# A nanobody against an actinomycete oxidoreductase

The surface covered by the nanobody ran from an arginine-bearing helix near the oxidoreductase's N terminus, across a strand and neighboring loops, to a second helix and an aromatic patch near the C terminus. All structures and binding effects described here were computed predictions, not laboratory measurements.

Target sequence: MSVDPRRLRTCLGHFATGVTVVTCDAGGVPHGATVNAFTAVSLDPALVLVSLHRDSKAARHLGGRPFTVNVLHEAQHDLALHFAGRAPTPATPHWESSAPGLAPRLAGSLATLACSPWAEYDGGDHVLFLGRVEEFAHRADADPLVFHQGGFRALA

Starting nanobody: QVQLVESGGGLVQPGGSLRLSCAASGFTLSDYYTSWVRQAPGEGFEWVSSIGTDGYTIDGDSAKGRFTTSRDDAKNTLYLQMSNLQPEDTGVYYCATLDWGFFSFEYGSWGQGTQVTVSS

Predicted starting complex, target first:
């Protein structure tokens, strides 16, 4: 017996999240995908996790590769839409290099977590990608972009 | 089977108003995060505004103070009320859906667009 995915999504939407763009380099070309299925996993080793649909372009690009988690701030709604799928947007991402062997980051992000690949686990219709945090940065002068109840919000 | 159809575009003088509609069929529009985007001649797309599944709206810089996005769930239709239109608002206006959730964002539907022309 299957759970109704739309009712489940509504229920899960009560759990407010930040919004991230997960970025990687595939064949010298930067790619990104907007994701809110992100969590911290461990401080020692420093691990984070993102969950991506198996059939997504992002999951195909991330497999076995370094990736960066870019936490978006409230003024980056355009950037969230830019990386959210086929919908074209006017946002022009500004890419910055990470250390050699790590995935590029997005300039102006509230936080960045550049990861080496740690493990991948079966998550049903998703894959759980764990990354070991090799570099991170953050800023204190902005509030996060929030996702709650099927829509983007700023902190009150 | 899934379809979005924009309408309501036309020729208007600077300072004028238009109301655009986006009628959805084959799915329930209020189940999706929905956006208005536009494309000026020879340019890329520009996000105009969005409405969440709960009706909360967020506007792009070009829309603030001039455009209002709303949704009529009974008619399964999204609206963009535009006022004080200027020549730089000229372009094709599209509505697009995204399936936003806790996990990952999925490809949404995209309409054919409706032309808005602002000229004297």
């Amino acid at each position: 017996m299957s759970v109704d995915p739309r009712r489940l999504r509504t229920c899960l939407g009560h759990f407010a999240t930040g919004v991230t763009v997960v970025t990687c380099d595939a064949g010298g070309v930067p790619h990104g995908a907007t994701v809110n299925a992100f969590t911290a996993v461990s401080l020692d080793p420093a691990l984070v996790l993102v969950s991506l649909h198996r059939d997504s372009k992002a999951a195909r690009h991330l497999g076995g590769r370094p990736f960066t988690v870019n936490v978006l701030h409230e003024a980056q709604h355009d950037l969230a839409l830019h990386f959210a799928g086929r919908a074209p947007t006017p946002a022009t991402p500004h890419w910055e290099s990470s250390a050699p062997g790590l995935a590029p980051r997005l300039a102006g992000s509230l936080a960045t977590l550049a990861c080496s690949p740690w493990a991948e686990y079966d998550g049903g219709d998703h894959v759980l990608f764990l990354g070991r945090v090799e570099e991170f940065a953050h800023r204190a002068d902005a509030d996060p972009l929030v996702f709650h109840q099927g829509g983007f919000r700023a902190l009150a | 089977q899934v379809q979005l159809v924009e309408s309501g575009g036309g020729l208007v003088q600077p300072g004028g108003s238009l109301r655009l509609s986006c009628a959805a069929s084959g799915f329930t529009l209020s189940d999706y995060y929905t956006s208005w985007v536009r494309q000026a001649p020879g340019e890329g797309f520009e996000w105009v505004s969005s409405i969440g599944t709960d009706g909360y709206t967020i506007d792009g810089d070009s829309a603030k103070g001039r455009f209002t996005t709303s949704r009529d769930d009974a008619k399964n239709t999204l609206y963009l009320q535009m006022s004080n239109l200027q020549p730089e608002d000229t372009g094709v206006y599209y509505c697009a859906t995204l399936d936003w959730g806790f996990f990952s964002f999925e490809y949404g539907s995209w309409g054919q667009g409706t032309q808005v022309t602002v000229s004297s």

Residues are numbered sequentially along each chain, not by an antibody scheme. Each candidate was made from, and compared with, the best design so far, called the parent.

## CDR3 and the N-terminal arginines

The first candidate combined Phe105Leu and Gly108Asn in CDR3. Phe105 had rested on target Thr34 and Ala84, while Gly108 grazed target Arg86. This binder was predicted to engage the target about as tightly as the parent. Neither new residue could be placed reliably, leaving the result unexplained, and the parent stayed.

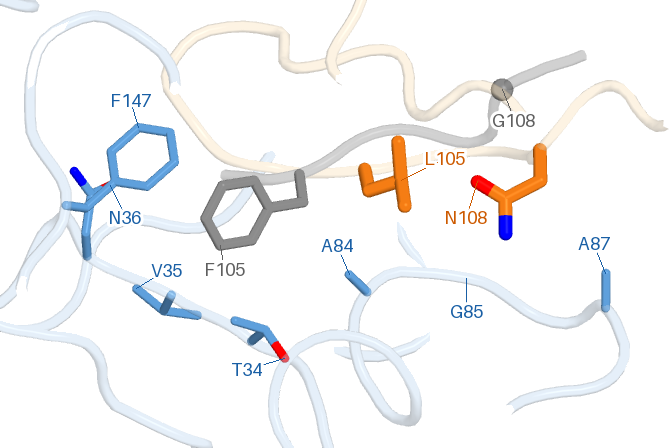
Phe105Leu and Gly108Asn near target Thr34 and Ala84, with old side chains gray, new ones orange and target residues blue. Only one of the repeated predictions is pictured each time, with dashes for its possible hydrogen bonds; the text follows the consensus of the predictions, so the two can differ.

Glu106Gln neutralized a CDR3 residue that had brushed target His53 and Ala84. The modelled complex appeared about as stable as the parent's. Gln106 brushed only Ala84, suggesting that the charge contributed little, and it was not kept.

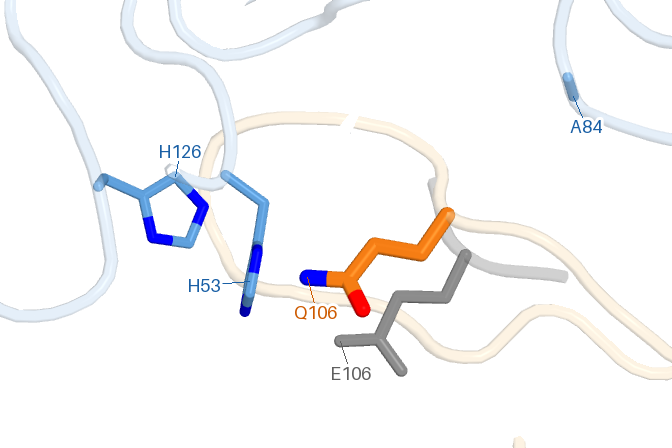
Glu106Gln beside target His53, Ala84 and His126.

Asp31Glu in CDR1 and Asp99Glu in CDR3 lengthened two acids, salt-bridged to target Arg6 and Arg9 respectively. Predicted binding was preserved, and the parent stayed. Both bridges survived, which may explain the tolerance, although position 31 lost its packing on Arg6 and its backbone hydrogen bond to Arg9.

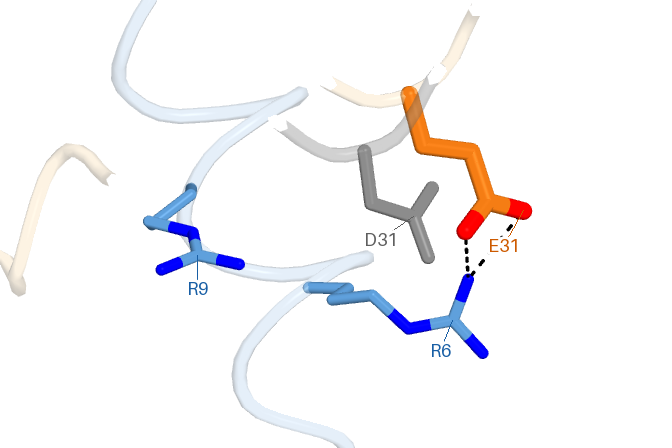
Asp31Glu beside target Arg6 and Arg9.

## Around the C-terminal aromatic patch

Thr53Ile in CDR2 came with Gly101Lys in CDR3. Thr53 had skimmed target Gln149, and Gly101 had made a backbone hydrogen bond to target Asn36. The predicted complex was likely tighter, and this candidate became the parent.

Ile53 packed against target Gly150, while Lys101 only grazed target Arg9. The whole binder shifted: its Leu98 met target Leu81 and Phe152, its Trp100 hydrogen-bonded to Asn36, and its Phe102 left target Leu12. This reseating may explain the gain, but neither mutation could be credited alone.

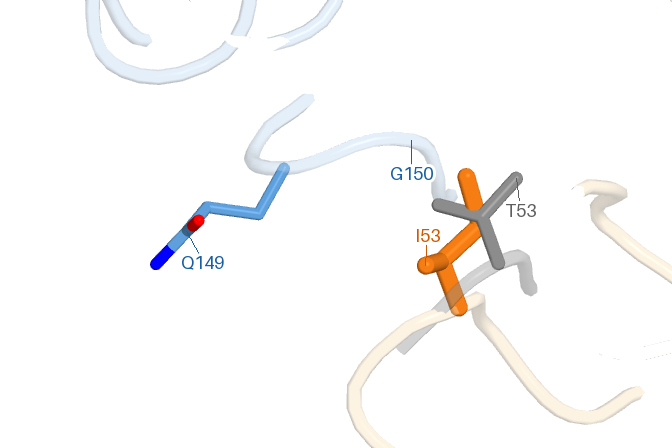
Thr53Ile beside target Gln149 and Gly150.

Leu98Val and Trp100Tyr shrank two CDR3 side chains. Leu98 had lain against target Leu81 and Phe152, and Trp100 had spanned target Arg9, Leu12, Gly13, Asn36 and Phe147. Their computed effect was to weaken binding, and both were dropped. Val98 scarcely reached the target, and Tyr100 held Asn36 and Phe147 but lost the N-terminal helix. Both probably buried less surface.

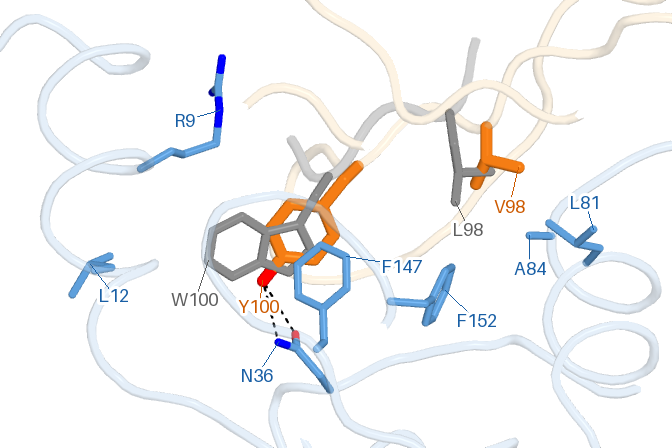
Trp100Tyr and Leu98Val among target Arg9, Asn36, Leu81, Phe147 and Phe152.

Tyr33Leu replaced a CDR1 ring that had hydrogen-bonded to target His77 and packed against it, Gly151 and Phe152. This binder was expected to hold the target about as tightly as the parent, which was retained. Leu33 lost His77 but kept the other two contacts, so nonpolar packing apparently sufficed here.

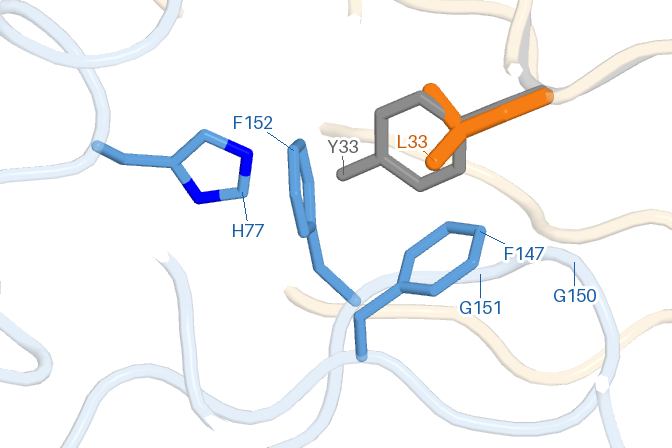
Tyr33Leu beside target His77, Gly151 and Phe152.

Tyr33Glu put an acid at that same site, while Asp99Thr changed a residue that by then had no steady target contact. The modelled complex appeared far less stable, and the pair was discarded. No reliable pose emerged. Burying a charge against target Phe152 could have been costly, but the two mutations were not separated.

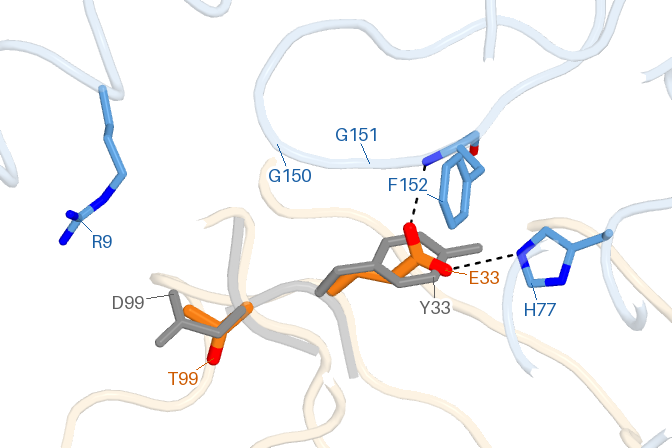
Tyr33Glu and Asp99Thr with target Arg9, His77 and Phe152.

## The histidine pair and the Thr34 strand

Phe102His altered a CDR3 residue that had leaned on target His53 and His126, with a backbone hydrogen bond to the latter. Predicted binding improved, and His102 was carried forward. It kept the His53 packing and the hydrogen bond but no longer packed against His126. Elsewhere, binder Trp47 gained a backbone hydrogen bond to target Asp78, and binder Ile53 left target Gly150. A smaller, more polar ring may have suited this polar site better.

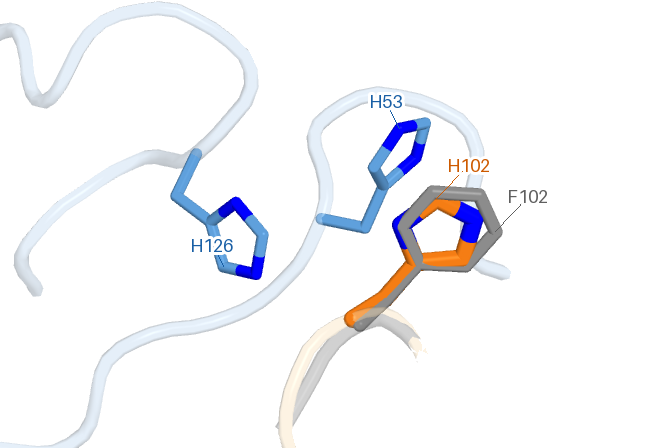
Phe102His beside target His53 and His126.

Trp100Asn removed the indole that had reached from the target's N-terminal helix to Asn36 and Phe147. The computed complex was likely looser, so tryptophan stayed. Asn100 retained the Asn36 hydrogen bond and Phe147 contact but, like tyrosine, missed the helix. The indole's breadth therefore seemed to matter beyond its hydrogen bond.

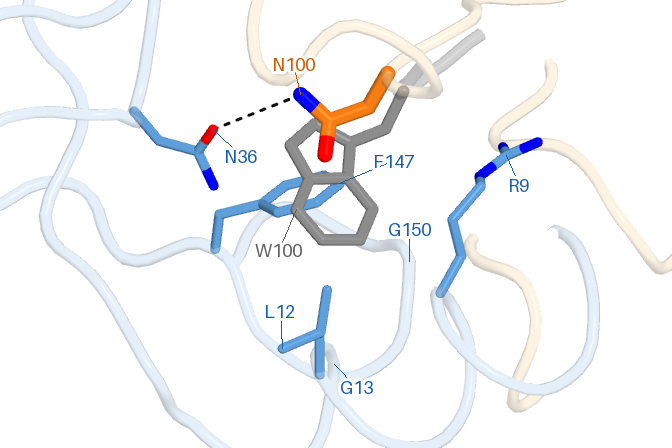
Trp100Asn among target Arg9, Leu12, Gly13, Asn36 and Phe147.

Tyr32Phe, Asp54Glu and Phe105Tyr touched all three CDRs. Tyr32 had lacked a steady partner, and Asp54 had formed a salt bridge with target Arg153. Phe105 had bonded backbone to backbone with target Thr34 and packed against Thr34, Val35, Asn36, Phe147 and Phe152. The predicted effect was to weaken binding greatly, and none was kept.

Phe32 still had no partner, Glu54 lost the bridge, and Tyr105 kept all but the Asn36 contact. The broken ion pair, or a hydroxyl in nonpolar surroundings, could have been responsible.

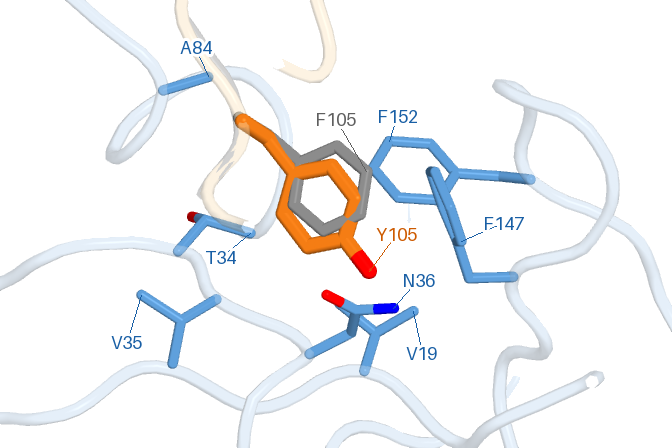
Phe105Tyr among target Thr34, Val35, Phe147 and Phe152.

Ser104Asp added a charge where the CDR3 serine had rested on target Val35. This binder was predicted to engage less tightly and was set aside. Asp104 still touched Val35, while binder Trp47 lost its bond to target Asp78 and binder Ile53 regained target Gly150. The local contacts did not explain the decline.

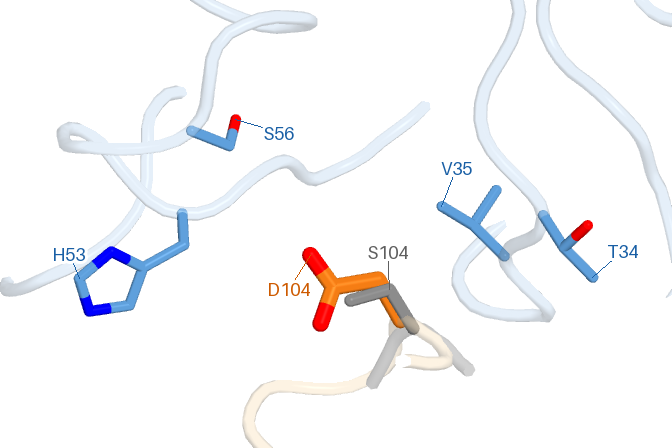
Ser104Asp near target Val35, His53 and Ser56.

Ile58Leu in CDR2 accompanied Ser104Glu and Phe105Ile. Ile58 had touched target Arg153, Ser104 target Val35, and Phe105 the target's Thr34 strand and aromatic patch. The modelled complex appeared more stable, and all three entered the parent.

Leu58 added target Phe152, Glu104 kept Val35, and Ile105 kept the backbone bond and packing against target Thr34, Phe147 and Phe152. Binder Tyr107 moved from target Ala87 to Arg86, and binder Leu98 left target Leu81. A better fit around Phe152 was plausible, though no single mutation was isolated.

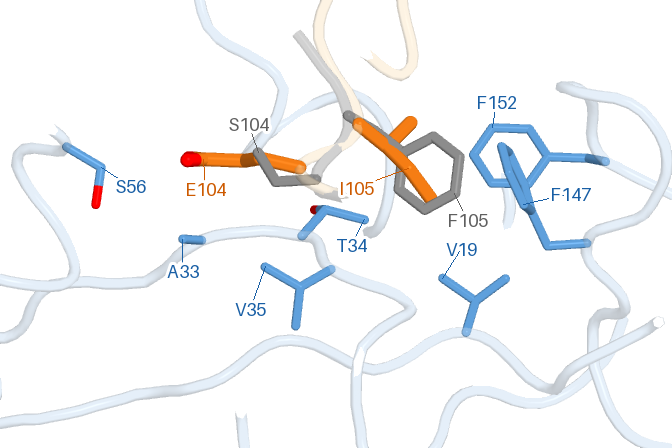
Phe105Ile and Ser104Glu with target Thr34, Val35, Phe147 and Phe152.

## The binder's aromatic residues and the flanking helices

Tyr33Leu was next paired with Trp100Asn. Tyr33 had contacted target His77, Gly151 and Phe152, and Trp100 the target's N-terminal helix, Asn36 and Phe147. Predicted binding was severely impaired, and the parent stayed. The His77 bond and N-terminal helix contacts vanished, and packing shifted along CDR3. Leucine's earlier tolerance may have depended on an intact Trp100, although the parent had also changed.

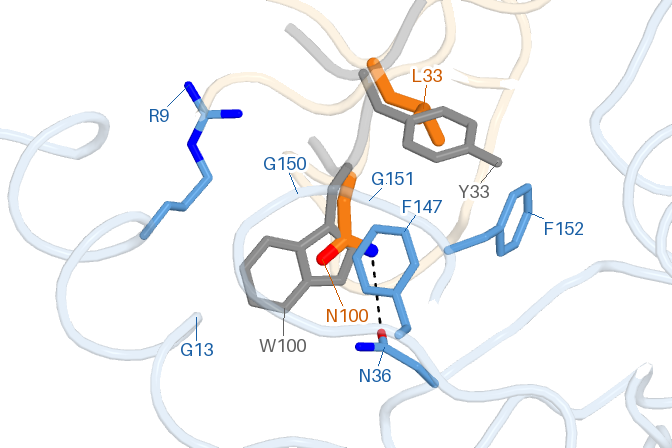
Trp100Asn and Tyr33Leu with target Arg9, Asn36, Phe147 and Phe152.

Tyr107Asn replaced a CDR3 residue that had lain on target Leu81, Ala84 and Arg86, bonding backbone to backbone with Ala84. The computed complex was likely no different in strength, so tyrosine stayed. Asn107 kept that bond and added hydrogen bonds to target Leu81, Gly85 and Arg86, while binder Phe103 lost its bond to target Asn36. New polar contacts may have offset the losses.

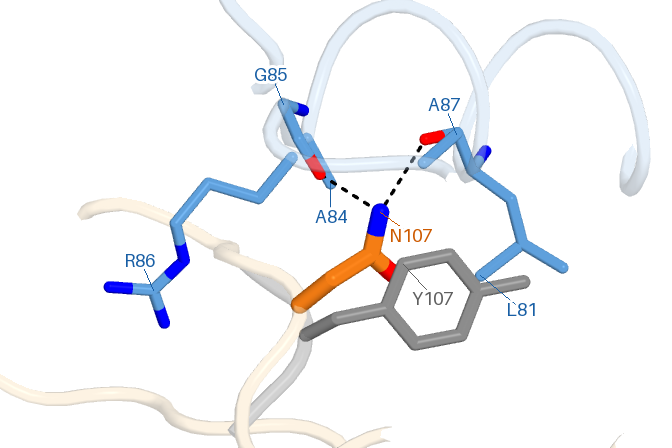
Tyr107Asn beside target Leu81, Ala84, Gly85 and Arg86.

Another candidate joined Tyr33Leu with Tyr56Gly and Phe103Trp. Tyr33 had held its usual partners, Tyr56 in CDR2 had covered target Arg153, and Phe103 had contacted target Leu12, Asn36, Ala37 and His126. The modelled effect was to weaken binding sharply, and all were dropped. Leu33 lost target His77, Gly56 made no steady contact, and Trp103 lost His126. These losses probably accumulated.

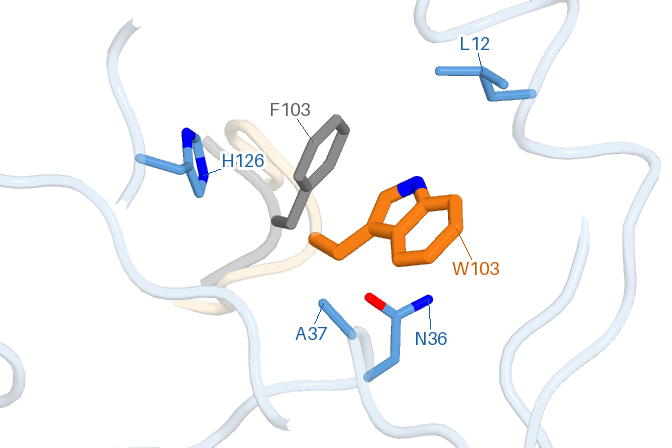
Phe103Trp among target Leu12, Asn36, Ala37 and His126.

Tyr33Leu was also combined with Glu106Thr, changing the partner of target His77 and a residue that had only grazed target Ala84. This binder was predicted to engage less tightly and was not kept. Thr106 still grazed Ala84, but the His77 bond disappeared, and binder Leu98 and Tyr107 left target Phe152 and Arg86 respectively. The same shifts accompanied every Leu33 candidate from this parent, suggesting that it tolerated leucine less well.

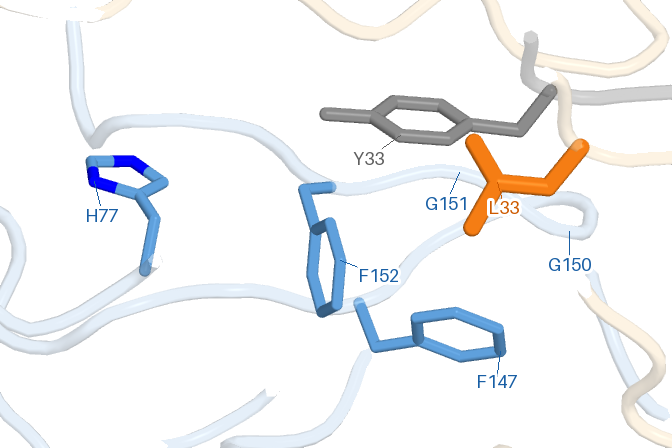
Tyr33Leu near target His77, Gly151 and Phe152.

Tyr56Gly and Trp100Asn removed the rings that had covered target Arg153 and the target's N-terminal helix. The modelled complex appeared far less stable, and the parent stayed. Gly56 had no steady partner, and Asn100 kept only target Asn36 and Phe147. The drop exceeded that for Trp100Asn alone on an earlier parent, hinting that Tyr56 also contributed.

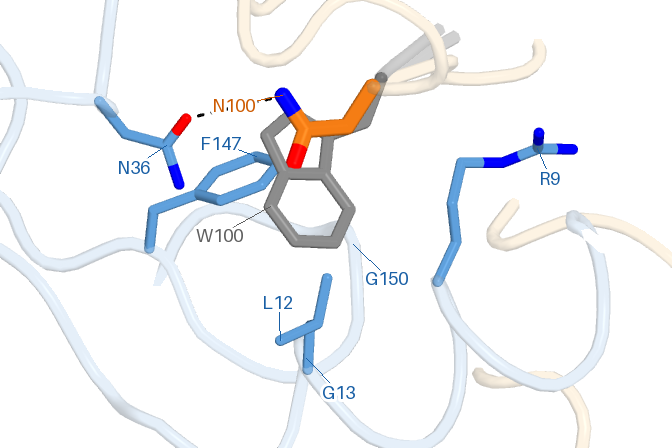
Trp100Asn with target Arg9, Leu12, Asn36 and Phe147.

## The whole interface

The best design carried Thr53Ile, Ile58Leu, Gly101Lys, Phe102His, Ser104Glu and Phe105Ile. Its predicted binding was far better than the starting nanobody's, with moderate confidence in the modelled interface.

Final nanobody: QVQLVESGGGLVQPGGSLRLSCAASGFTLSDYYTSWVRQAPGEGFEWVSSIGIDGYTLDGDSAKGRFTTSRDDAKNTLYLQMSNLQPEDTGVYYCATLDWKHFEIEYGSWGQGTQVTVSS

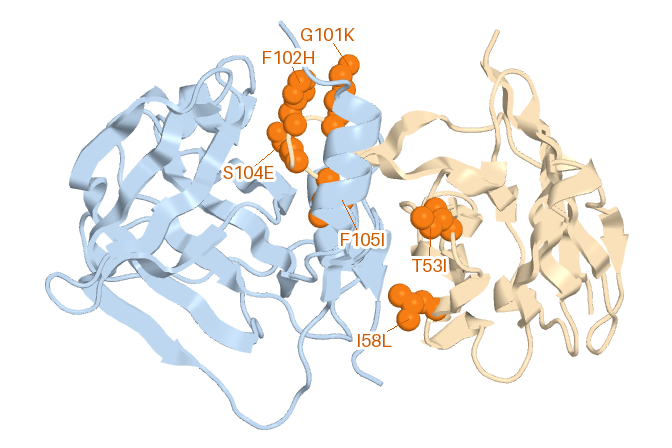
The final complex, with the target pale blue, the binder pale orange and side chains that differ from the start as orange spheres.

The predictions favored a binder that surrounded target Phe147 and Phe152 with largely nonpolar side chains: Tyr33, Leu58, Leu98, Trp100 and Ile105. Tryptophan at 100 had the clearest support, apparently because it also reached the N-terminal helix. They also favored histidine at binder position 102 beside the target's histidines, with Phe103 and Ile105 bonding to the backbone of target Asn36 and Thr34. Evidence from combined mutations supported keeping binder Asp54 and Tyr56 against target Arg153.

Binder position 106 tolerated glutamine and 107 asparagine, without predicted gain. The predictions disfavored smaller residues at 100 and aspartate at 104, although glutamate there belonged to a favorable trio. They also disfavored combinations that placed an acid at 33 or stripped several aromatic contacts at once.